# Tuning a minibinder against an ECF sigma factor

The target is an RNA polymerase sigma-70 factor of the ECF subfamily from Bacteroidota, possibly just one domain of it. The binding site is almost entirely helical and draws on both ends of the chain, mixing hydrophobic side chains with polar and charged ones.

Target sequence: MSKEEEFVNLIHANQGLIYKITTIYAKEQAEQDDLYQEIVYQTWKSFDHFKKASKPSTWLYRVGMNTAITHLNKTKKQLNTLPFDQITIQFSESNDSEKEERIQMLYAQIRKLNLLDRGIIFLFLEDKSYEEIAEISGISVSNVGTRMSRIRQKLKSEMNPKSVEYGTR

The starting binder has 64 residues and three helices: MKKRKKRLNLLLNLLKERLKKFVKSKSSESAKLLQIVFKEFQEYRMESFDIPFSTEYIKKIIKR

Modelled complex:
């Protein structure tokens, strides 16, 4: 079996994971498709390292998340903790069917987070331990805990919209 | 078809309810319940709305 055939088999076996990453970092399908292509490409470039990995899924999460964050930072030309909310949390208004709106409302809470915290809550929802999240995201286990506490607070305030996040009503 | 639509609506409602509990409670139980429903929802979405990722499409990506 050729290296290309092995890789295609890997992508088919893991397309669900790759798709999940794209939905966390991109709202619109065109952006999700762009991220999908980029993740597949970067995974291909690192395929020899993957074949040596003791934890293939952990490696794929890392490549996928790092690729998505890097891709979004490059297309925005700007890296900061202030989010790309003009693009990632702009719900809106112009989208689609009632069904898609409900889906976007669920993901909108997560997409309001900065790119790192968005990945952290995603990995948590994928049932990764704090140690696994730390390994994947490249931060300390202690920092994972601190960020998870902050993420929970931010989600709580956004799900209880008294004023600030909806203050322009 | 109807069965799928009913399952999607059920999963969305459960996800919303579990997320509400997760943000209000610090219990490991609420976290586990949210994780379970989120995983089922993601698997359902992947199955219900697939863009074909053909072998040829993947090969085209890697040759760019």
């Amino acid at each position: 079996m050729s290296k290309e055939e092995e890789f295609v088999n890997l992508i088919h076996a893991n397309q669900g994971l790759i798709y999940k990453i794209t939905t966390i970092y991109a709202k619109e399908q065109a952006e999700q498709d762009d991220l999908y292509q980029e993740i597949v490409y970067q995974t291909w470039k690192s395929f020899d390292h993957f074949k040596k990995a003791s934890k293939p899924s952990t490696w794929l999460y890392r490549v996928g998340m790092n690729t998505a964050i890097t891709h979004l930072n490059k297309t925005k030309k700007q890296l900061n903790t202030l989010p790309f909310d003009q693009i990632t949390i702009q719900f809106s208004e112009s989208n689609d069917s009632e069904k898609e709106e409900r889906i976007q409302m669920l993901y909108a809470q997560i997409r309001k987070l900065n790119l790192l915290d968005r990945g952290i809550i995603f990995l948590f929802l994928e049932d990764k331990s704090y140690e696994e999240i730390a390994e994947i995201s490249g931060i300390s286990v202690s920092n994972v805990g601190t960020r998870m506490s902050r993420i929970r607070q931010k989600l709580k305030s956004e799900m209880n919209p008294k004023s600030v996040e909806y203050g322009t009503r | 078809m109807k069965k799928r639509k009913k399952r999607l609506n059920l999963l969305l409602n459960l996800l919303k309810e579990r997320l509400k509990k997760f943000v209000k409670s610090k219990s490991s139980e609420s976290a586990k319940l949210l994780q379970i429903v989120f995983k089922e929802f993601q698997e359902y979405r992947m199955e219900s709305f697939d863009i074909p990722f053909s072998t040829e499409y993947i090969k085209k990506i890697i040759k760019r």

All structures and outcomes here come from model predictions, and none from experiment.

At the outset, the binder's first helix runs along target residues including Leu106, Arg152 and Met159. Its second crosses Phe124, Leu125, Tyr107 and Tyr19, and its third covers a patch around Phe7, Val8 and Tyr41. Each step makes one mutation in the current lead, the best binder so far, and is compared with that lead.

## Phe53Pro

Should Phe53Pro go into an affinity-maturation round? Yes, it is predicted to boost binding, and it becomes the current lead.

In the loop before the binder's third helix, Phe53 rests against the target's Gln15 and Tyr36. Proline keeps that packing and adds a backbone hydrogen bond to the target's His12, perhaps because a smaller side chain lets the loop settle closer. Farther away, binder residues Leu12 and Phe41 both gain contact with the target's Ile103.

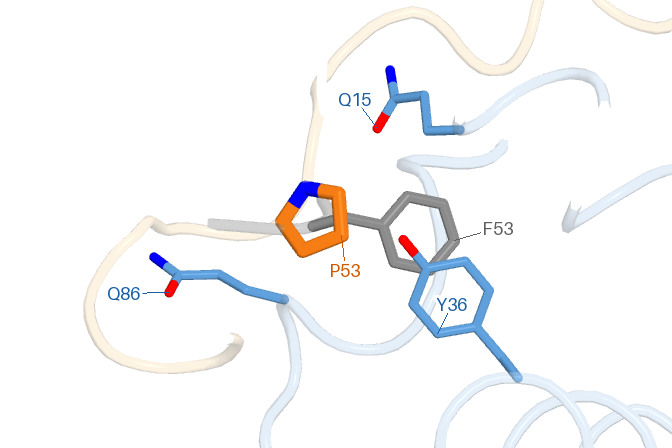
Phe53Pro, with the old side chain in gray, the new one in orange, and target residues Gln15, Tyr36 and Gln86 in blue. Throughout, dashed lines are the polar contacts of just the one model drawn; the text goes by what most predictions agree on, which may be fewer bonds.

## Arg4Gln

Does Arg4Gln do anything to binding? Not really: the prediction is about neutral, and the lead keeps arginine.

Position 4 is near the start of the first helix, where neither residue makes a lasting contact with the target. The positive charge seems to contribute little.

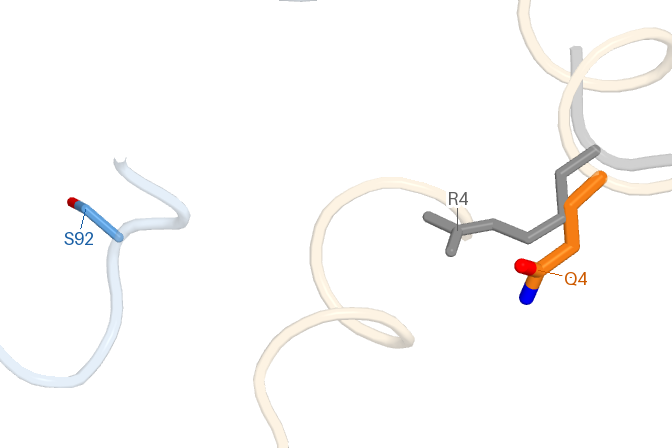
Arg4Gln, shown with target residue Ser92.

## Arg64Ile

Does Arg64Ile raise binding? It doesn't; predicted binding drops sharply, and the mutation is discarded.

Arg64, the binder's last residue, forms a salt bridge with the target's Glu38 and lies against Tyr41. With isoleucine, the binder can no longer be placed with confidence. A short, uncharged side chain cannot pair with glutamate, so losing the bridge is a plausible cause.

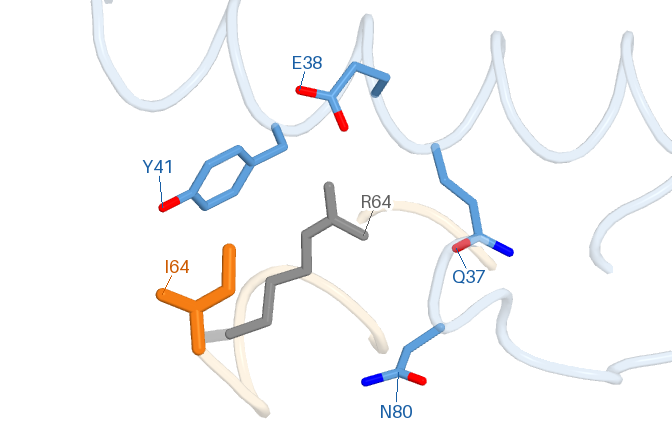
Arg64Ile laid onto the earlier design's pose, with target residues Gln37, Glu38 and Tyr41.

## Arg45Leu

Is Arg45Leu one to prioritize when choosing binders to make? No, it is expected to bind far worse, so arginine stays.

From the second helix, Arg45 hydrogen-bonds to the target's Tyr107. Leucine is shorter and has no polar group to offer the tyrosine's hydroxyl, which may be why the variant has no reliable modelled position on the target.

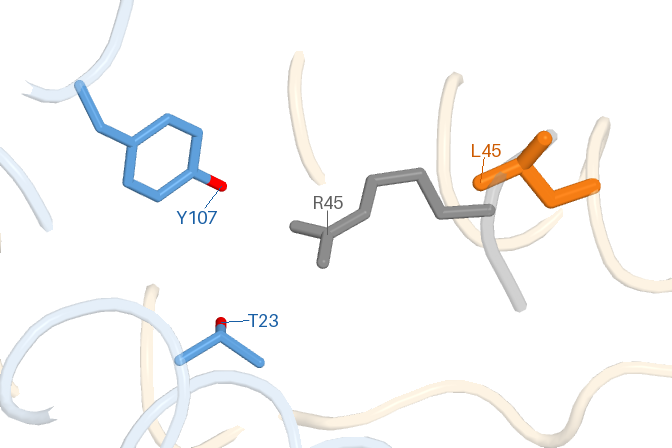
Arg45Leu laid onto the earlier design's pose, with target residues Thr23 and Tyr107.

## Phe38Asn

If the binder carried Phe38Asn, would its binding get stronger? No, it is predicted to weaken greatly, and the lead is unchanged.

Phe38, in the middle of the second helix, presses against the target's Leu125. Asparagine leaves the whole arrangement uncertain. Trading a broad hydrophobic ring for a small polar amide probably takes away the surface that leucine needs as a partner.

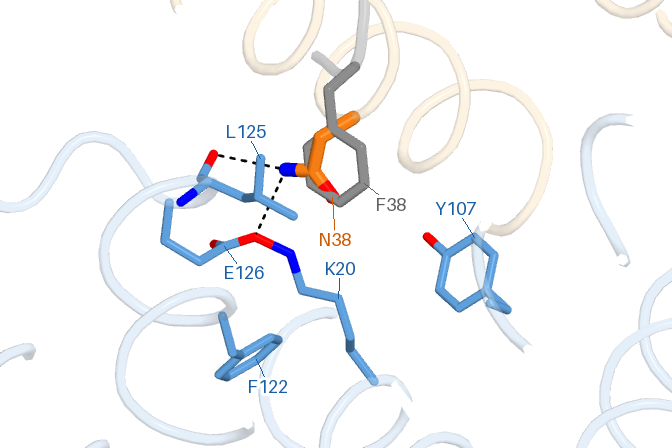
Phe38Asn among target residues Tyr107, Phe122, Leu125 and Glu126.

## Ser54Gly

Does Ser54Gly belong in an affinity-maturation round? No, it seems to undermine predicted binding severely and is left out.

Ser54 only grazes the target's His12, yet the glycine variant yields no dependable complex. So faint a contact doesn't explain the loss. Serine just before a helix often caps it, and glycine adds flexibility, so the problem could lie in the binder's own shape.

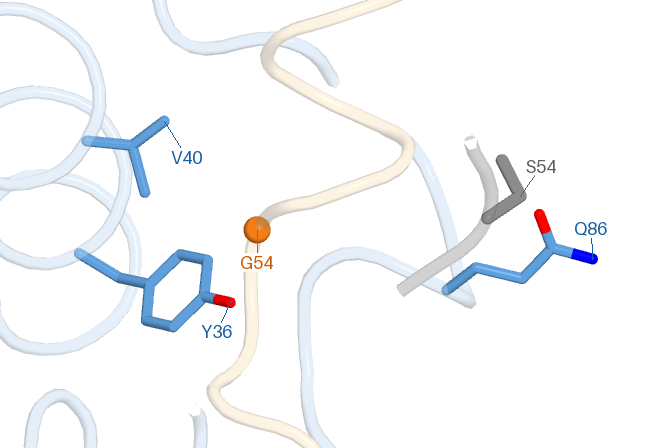
Ser54Gly laid onto the earlier design's pose, with target residues Tyr36, Val40 and Gln86.

## Ile58Phe

Does Ile58Phe change binding at all? Yes, it greatly weakens it in the prediction, so isoleucine remains.

Ile58, on the third helix, nestles among the target's Phe7, Val8, Ile11 and His12. With phenylalanine, no convincing fit emerges. Both residues are hydrophobic, which points to shape: a larger, rigid ring probably cannot fit where isoleucine does.

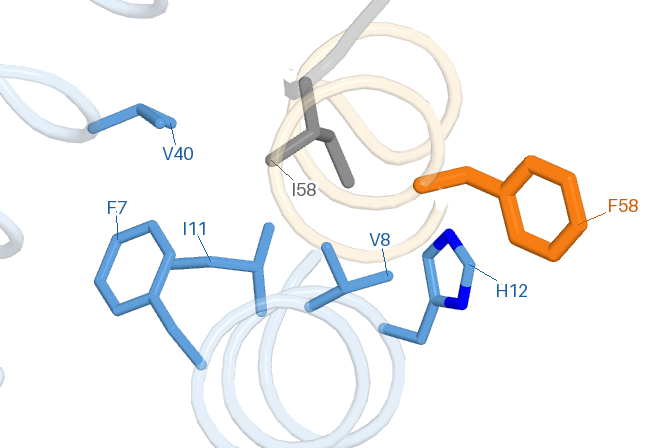
Ile58Phe laid onto the earlier design's pose, with target residues Phe7, Val8, Ile11 and His12.

## Ser48Asn

Does Ser48Asn improve binding? It doesn't; computed binding falls steeply, and the lead keeps serine.

Ser48 sits at the end of the second helix with no persistent target contact, yet asparagine makes the binder's placement unreliable. The interface contacts offer no explanation.

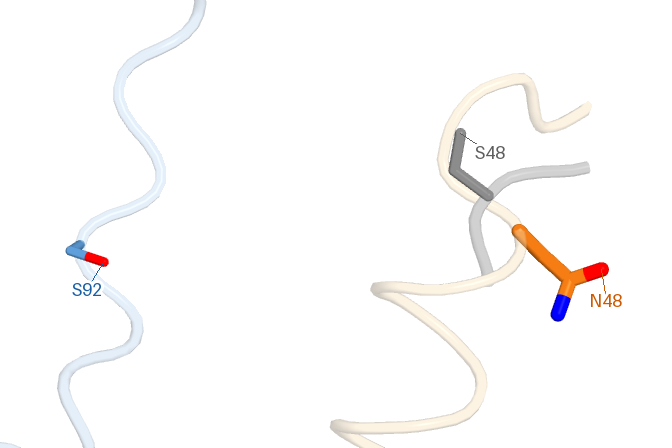
Ser48Asn, shown with target residue Ser92.

## Arg45Phe

Should Arg45Phe be high on the list of binders to make? No, predicted binding falls a long way, and it is set aside.

The hydrogen bond from the binder's Arg45 to the target's Tyr107 is again at stake, and again the modelled complex is uncertain. A ring might in principle stack against tyrosine, but phenylalanine fares as badly as leucine. Together they suggest that hydrophobic bulk cannot replace arginine's long, polar reach.

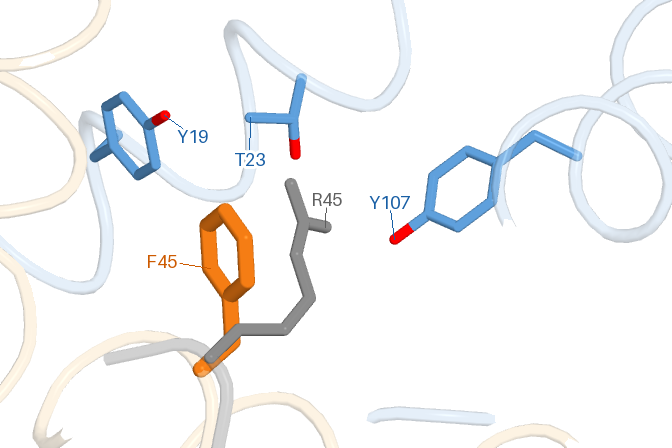
Arg45Phe laid onto the earlier design's pose, with target residues Tyr19, Thr23 and Tyr107.

## Phe22Trp

Would a binder with Phe22Trp hold the target more tightly? Yes, the prediction is for stronger binding, and Trp22 joins Pro53 in the current lead.

Late in the first helix, Phe22 lies against the target's Phe124 and Arg152, with a backbone hydrogen bond to the arginine. Tryptophan keeps all this and also reaches Ile121 and Met148, suggesting that its larger ring fills spare hydrophobic space. The binder's Val23 gains a backbone hydrogen bond to Arg152 as well.

Some packing is lost: binder Leu12 on target Ile103, binder Gln35 on target Phe124, and binder Ile58 on target His12. The gains apparently outweigh it.

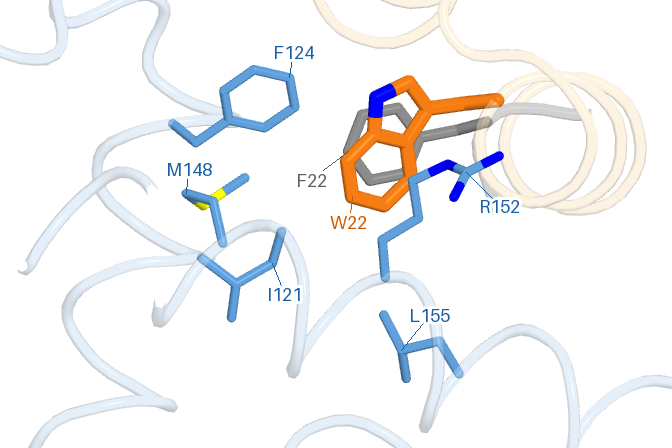
Phe22Trp among target residues Ile121, Phe124, Met148 and Arg152.

## Lys24Arg

Should Lys24Arg go into affinity maturation? It's optional; predicted binding seems unaffected, and the lead retains lysine.

At the end of the first helix, Lys24 brushes the target's Arg152, Lys156 and Asn160, while arginine brushes only Arg152. The charge is the same and neither side chain engages firmly, which fits the flat result.

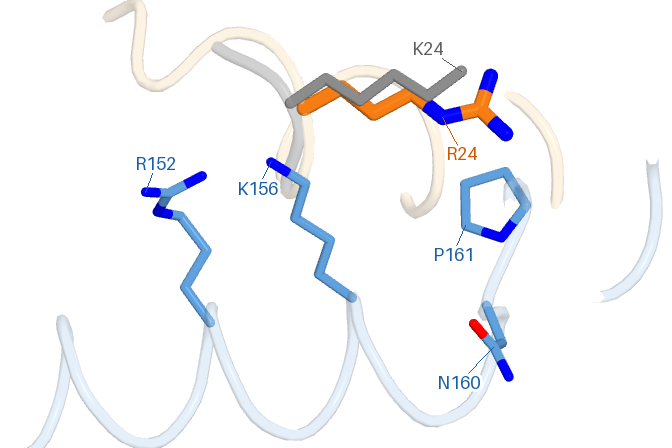
Lys24Arg near target residues Arg152, Lys156 and Asn160.

## Lys26Gly

Does Lys26Gly make any difference to binding? Yes, it strengthens modelled binding and is carried into the current lead.

Lys26, in the loop after the first helix, leans on the target's Arg152, whereas glycine scarcely meets it. Removing a positive charge beside that arginine may relieve repulsion, or glycine may ease the turn.

Other contacts shift both ways. The binder's Val23 gains the target's Met159, and Ile58 regains the target's His12. Meanwhile binder Asn9 and Leu12 lose their packing on target Arg102 and Leu106, respectively, and Trp22 loses its backbone bond to Arg152. These exchanges don't settle the cause.

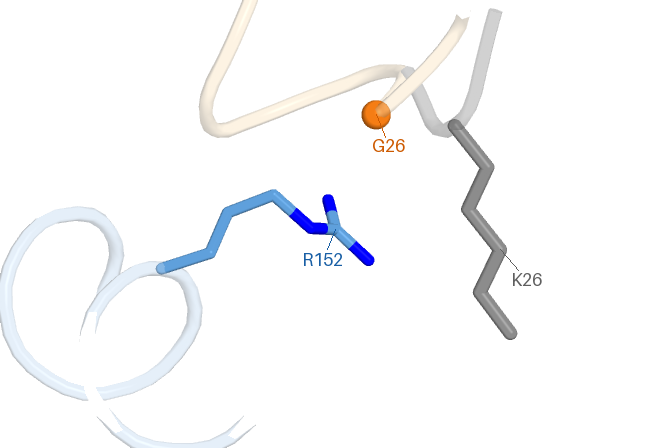
Lys26Gly beside target residue Arg152.

## Pro53Leu

Does Pro53Leu increase binding? It doesn't; predicted binding is about flat, so proline stays.

Like proline, leucine lies against the target's Tyr36 and makes a backbone hydrogen bond to His12. It adds another to the target's Gln15, while the binder's Tyr57 loses contact with Tyr36. Proline's rigidity therefore looks dispensable. Both residues are smaller than the original phenylalanine, and both let the backbone reach His12.

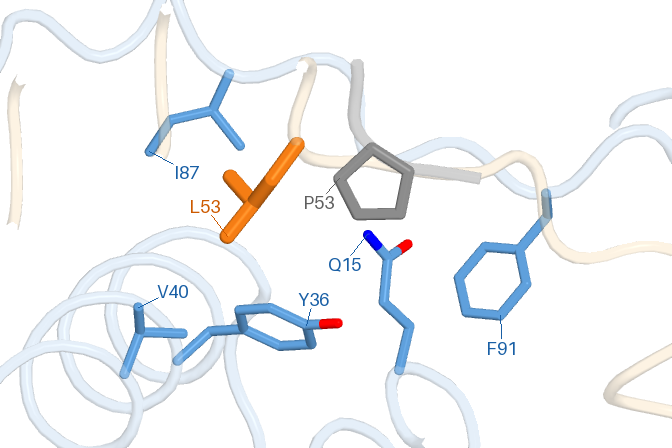
Pro53Leu with target residues Gln15, Tyr36 and Val40.

## Phe41Leu

Does Phe41Leu deserve priority among binders to make? No, it is expected to lower binding, and the lead keeps phenylalanine.

From the second helix, Phe41 packs against the target's Ile103 and Leu106. Leucine loses Ile103 and only skims Leu106. It is still hydrophobic, but apparently too small to span the gap.

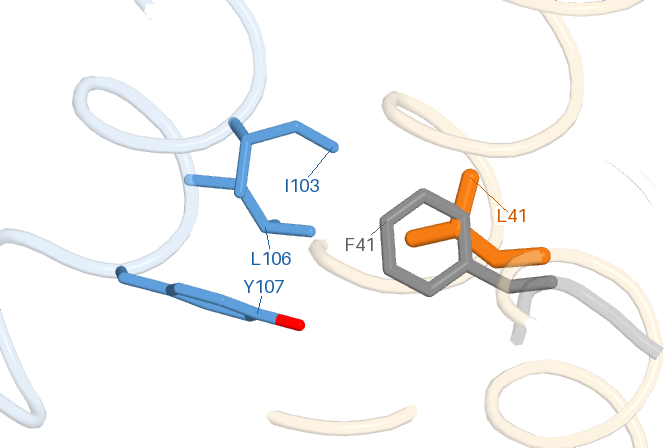
Phe41Leu with target residues Ile103, Leu106 and Tyr107.

## Lys63Phe

Would Lys63Phe make the binder stronger? No, binding is predicted to stay about the same, and the mutation is not kept.

Lys63, at the end of the third helix, has no stable partner on the target. Phenylalanine reaches the target's Glu4, but the binder's Ile62 loses its own contact with that residue. One contact seems simply to replace another.

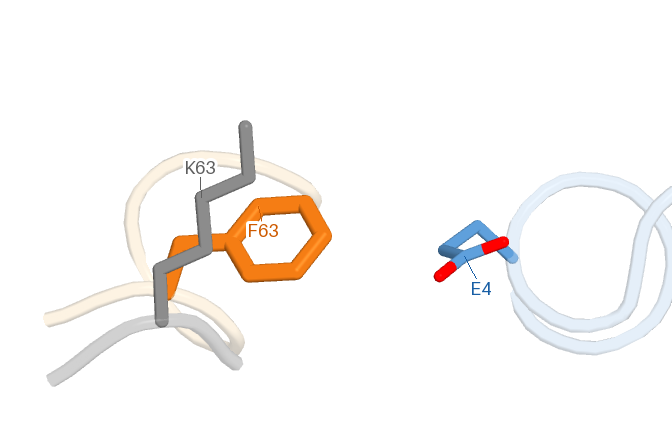
Lys63Phe beside target residue Glu4.

## Phe38Trp

Has Phe38Trp earned a place in affinity maturation? Yes, it appears to boost predicted binding, and it enters the current lead.

By now the binder's Phe38 touches the target's Leu125 and Glu126. Tryptophan keeps Leu125, extends to Tyr107 and Phe122, and hydrogen-bonds to Glu126, though the binder's Tyr57 slips off the target's Tyr36. The indole ring supplies both a broader surface and an NH donor that phenylalanine lacks. Given asparagine's poor showing, polarity probably helps here only when a large ring comes with it.

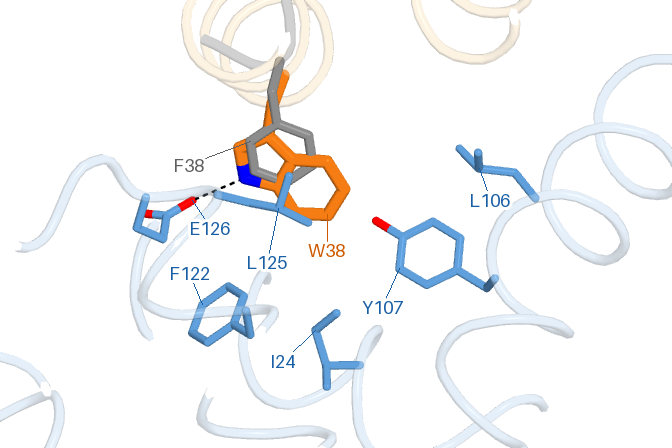
Phe38Trp among target residues Tyr107, Phe122, Leu125 and Glu126.

## Lys59Gln

Does Lys59Gln affect binding? Yes, it is predicted to weaken it drastically, so lysine stays.

Lys59, on the third helix, makes only glancing contact with the target's Glu4 and Val8, yet the glutamine variant cannot be positioned with any certainty. Lost attraction to the glutamate might contribute, but these light contacts don't account for so large an effect.

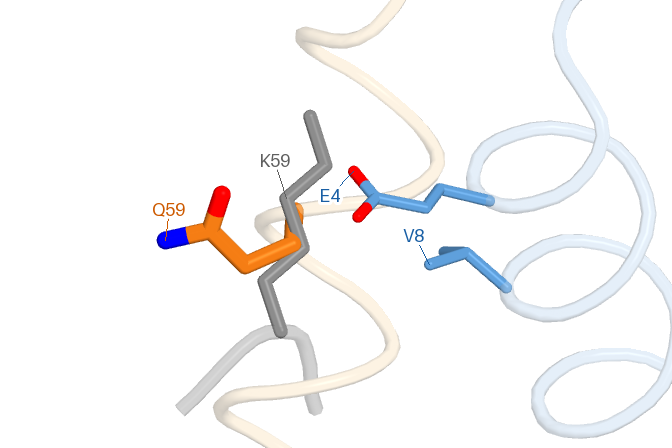
Lys59Gln laid onto the earlier design's pose, with target residues Glu4 and Val8.

## The resulting design

The best design carries Phe22Trp + Lys26Gly + Phe38Trp + Phe53Pro. It is predicted to bind far better than the starting binder, and its interface is modelled with confidence.

Its sequence: MKKRKKRLNLLLNLLKERLKKWVKSGSSESAKLLQIVWKEFQEYRMESFDIPPSTEYIKKIIKR

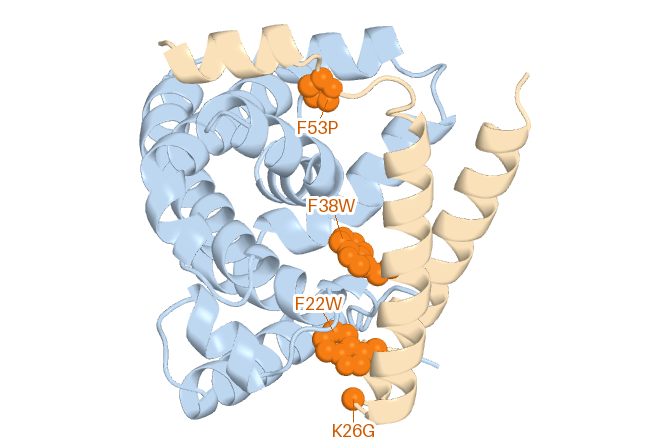
The whole final complex, with the target in pale blue, the binder in pale orange, and side chains that differ from the start as orange spheres.

## What this target wants from a binder

The predictions favor large aromatics at three binder positions: Trp22 against the target's Ile121, Phe124, Met148 and Arg152; Trp38 against Tyr107, Phe122 and Leu125, with a hydrogen bond to Glu126; and Phe41 beside Leu106. Bigger is not always better, since the patch around the target's Phe7, Val8 and Ile11 prefers isoleucine to phenylalanine at binder position 58.

They also favor keeping two binder arginines, Arg45 for hydrogen bonds to the target's Tyr107 and Tyr19, and Arg64 for the salt bridge to Glu38. In the loops, they prefer glycine to lysine at position 26, and proline or leucine at 53, where the backbone meets the target's His12. The binder's Val23, Gln35, Gln42, Ile61 and Ile62 also support the modelled interface, but their preferences are untested.

Binder positions 4, 24 and 63 tolerate the substitutions tried. The predictions argue against hydrophobic replacements for Arg45 or Arg64, smaller side chains at 38 or 41, and the mutations Ser48Asn, Ser54Gly and Lys59Gln. Those last three show that a residue with little or no target contact is not necessarily free to change.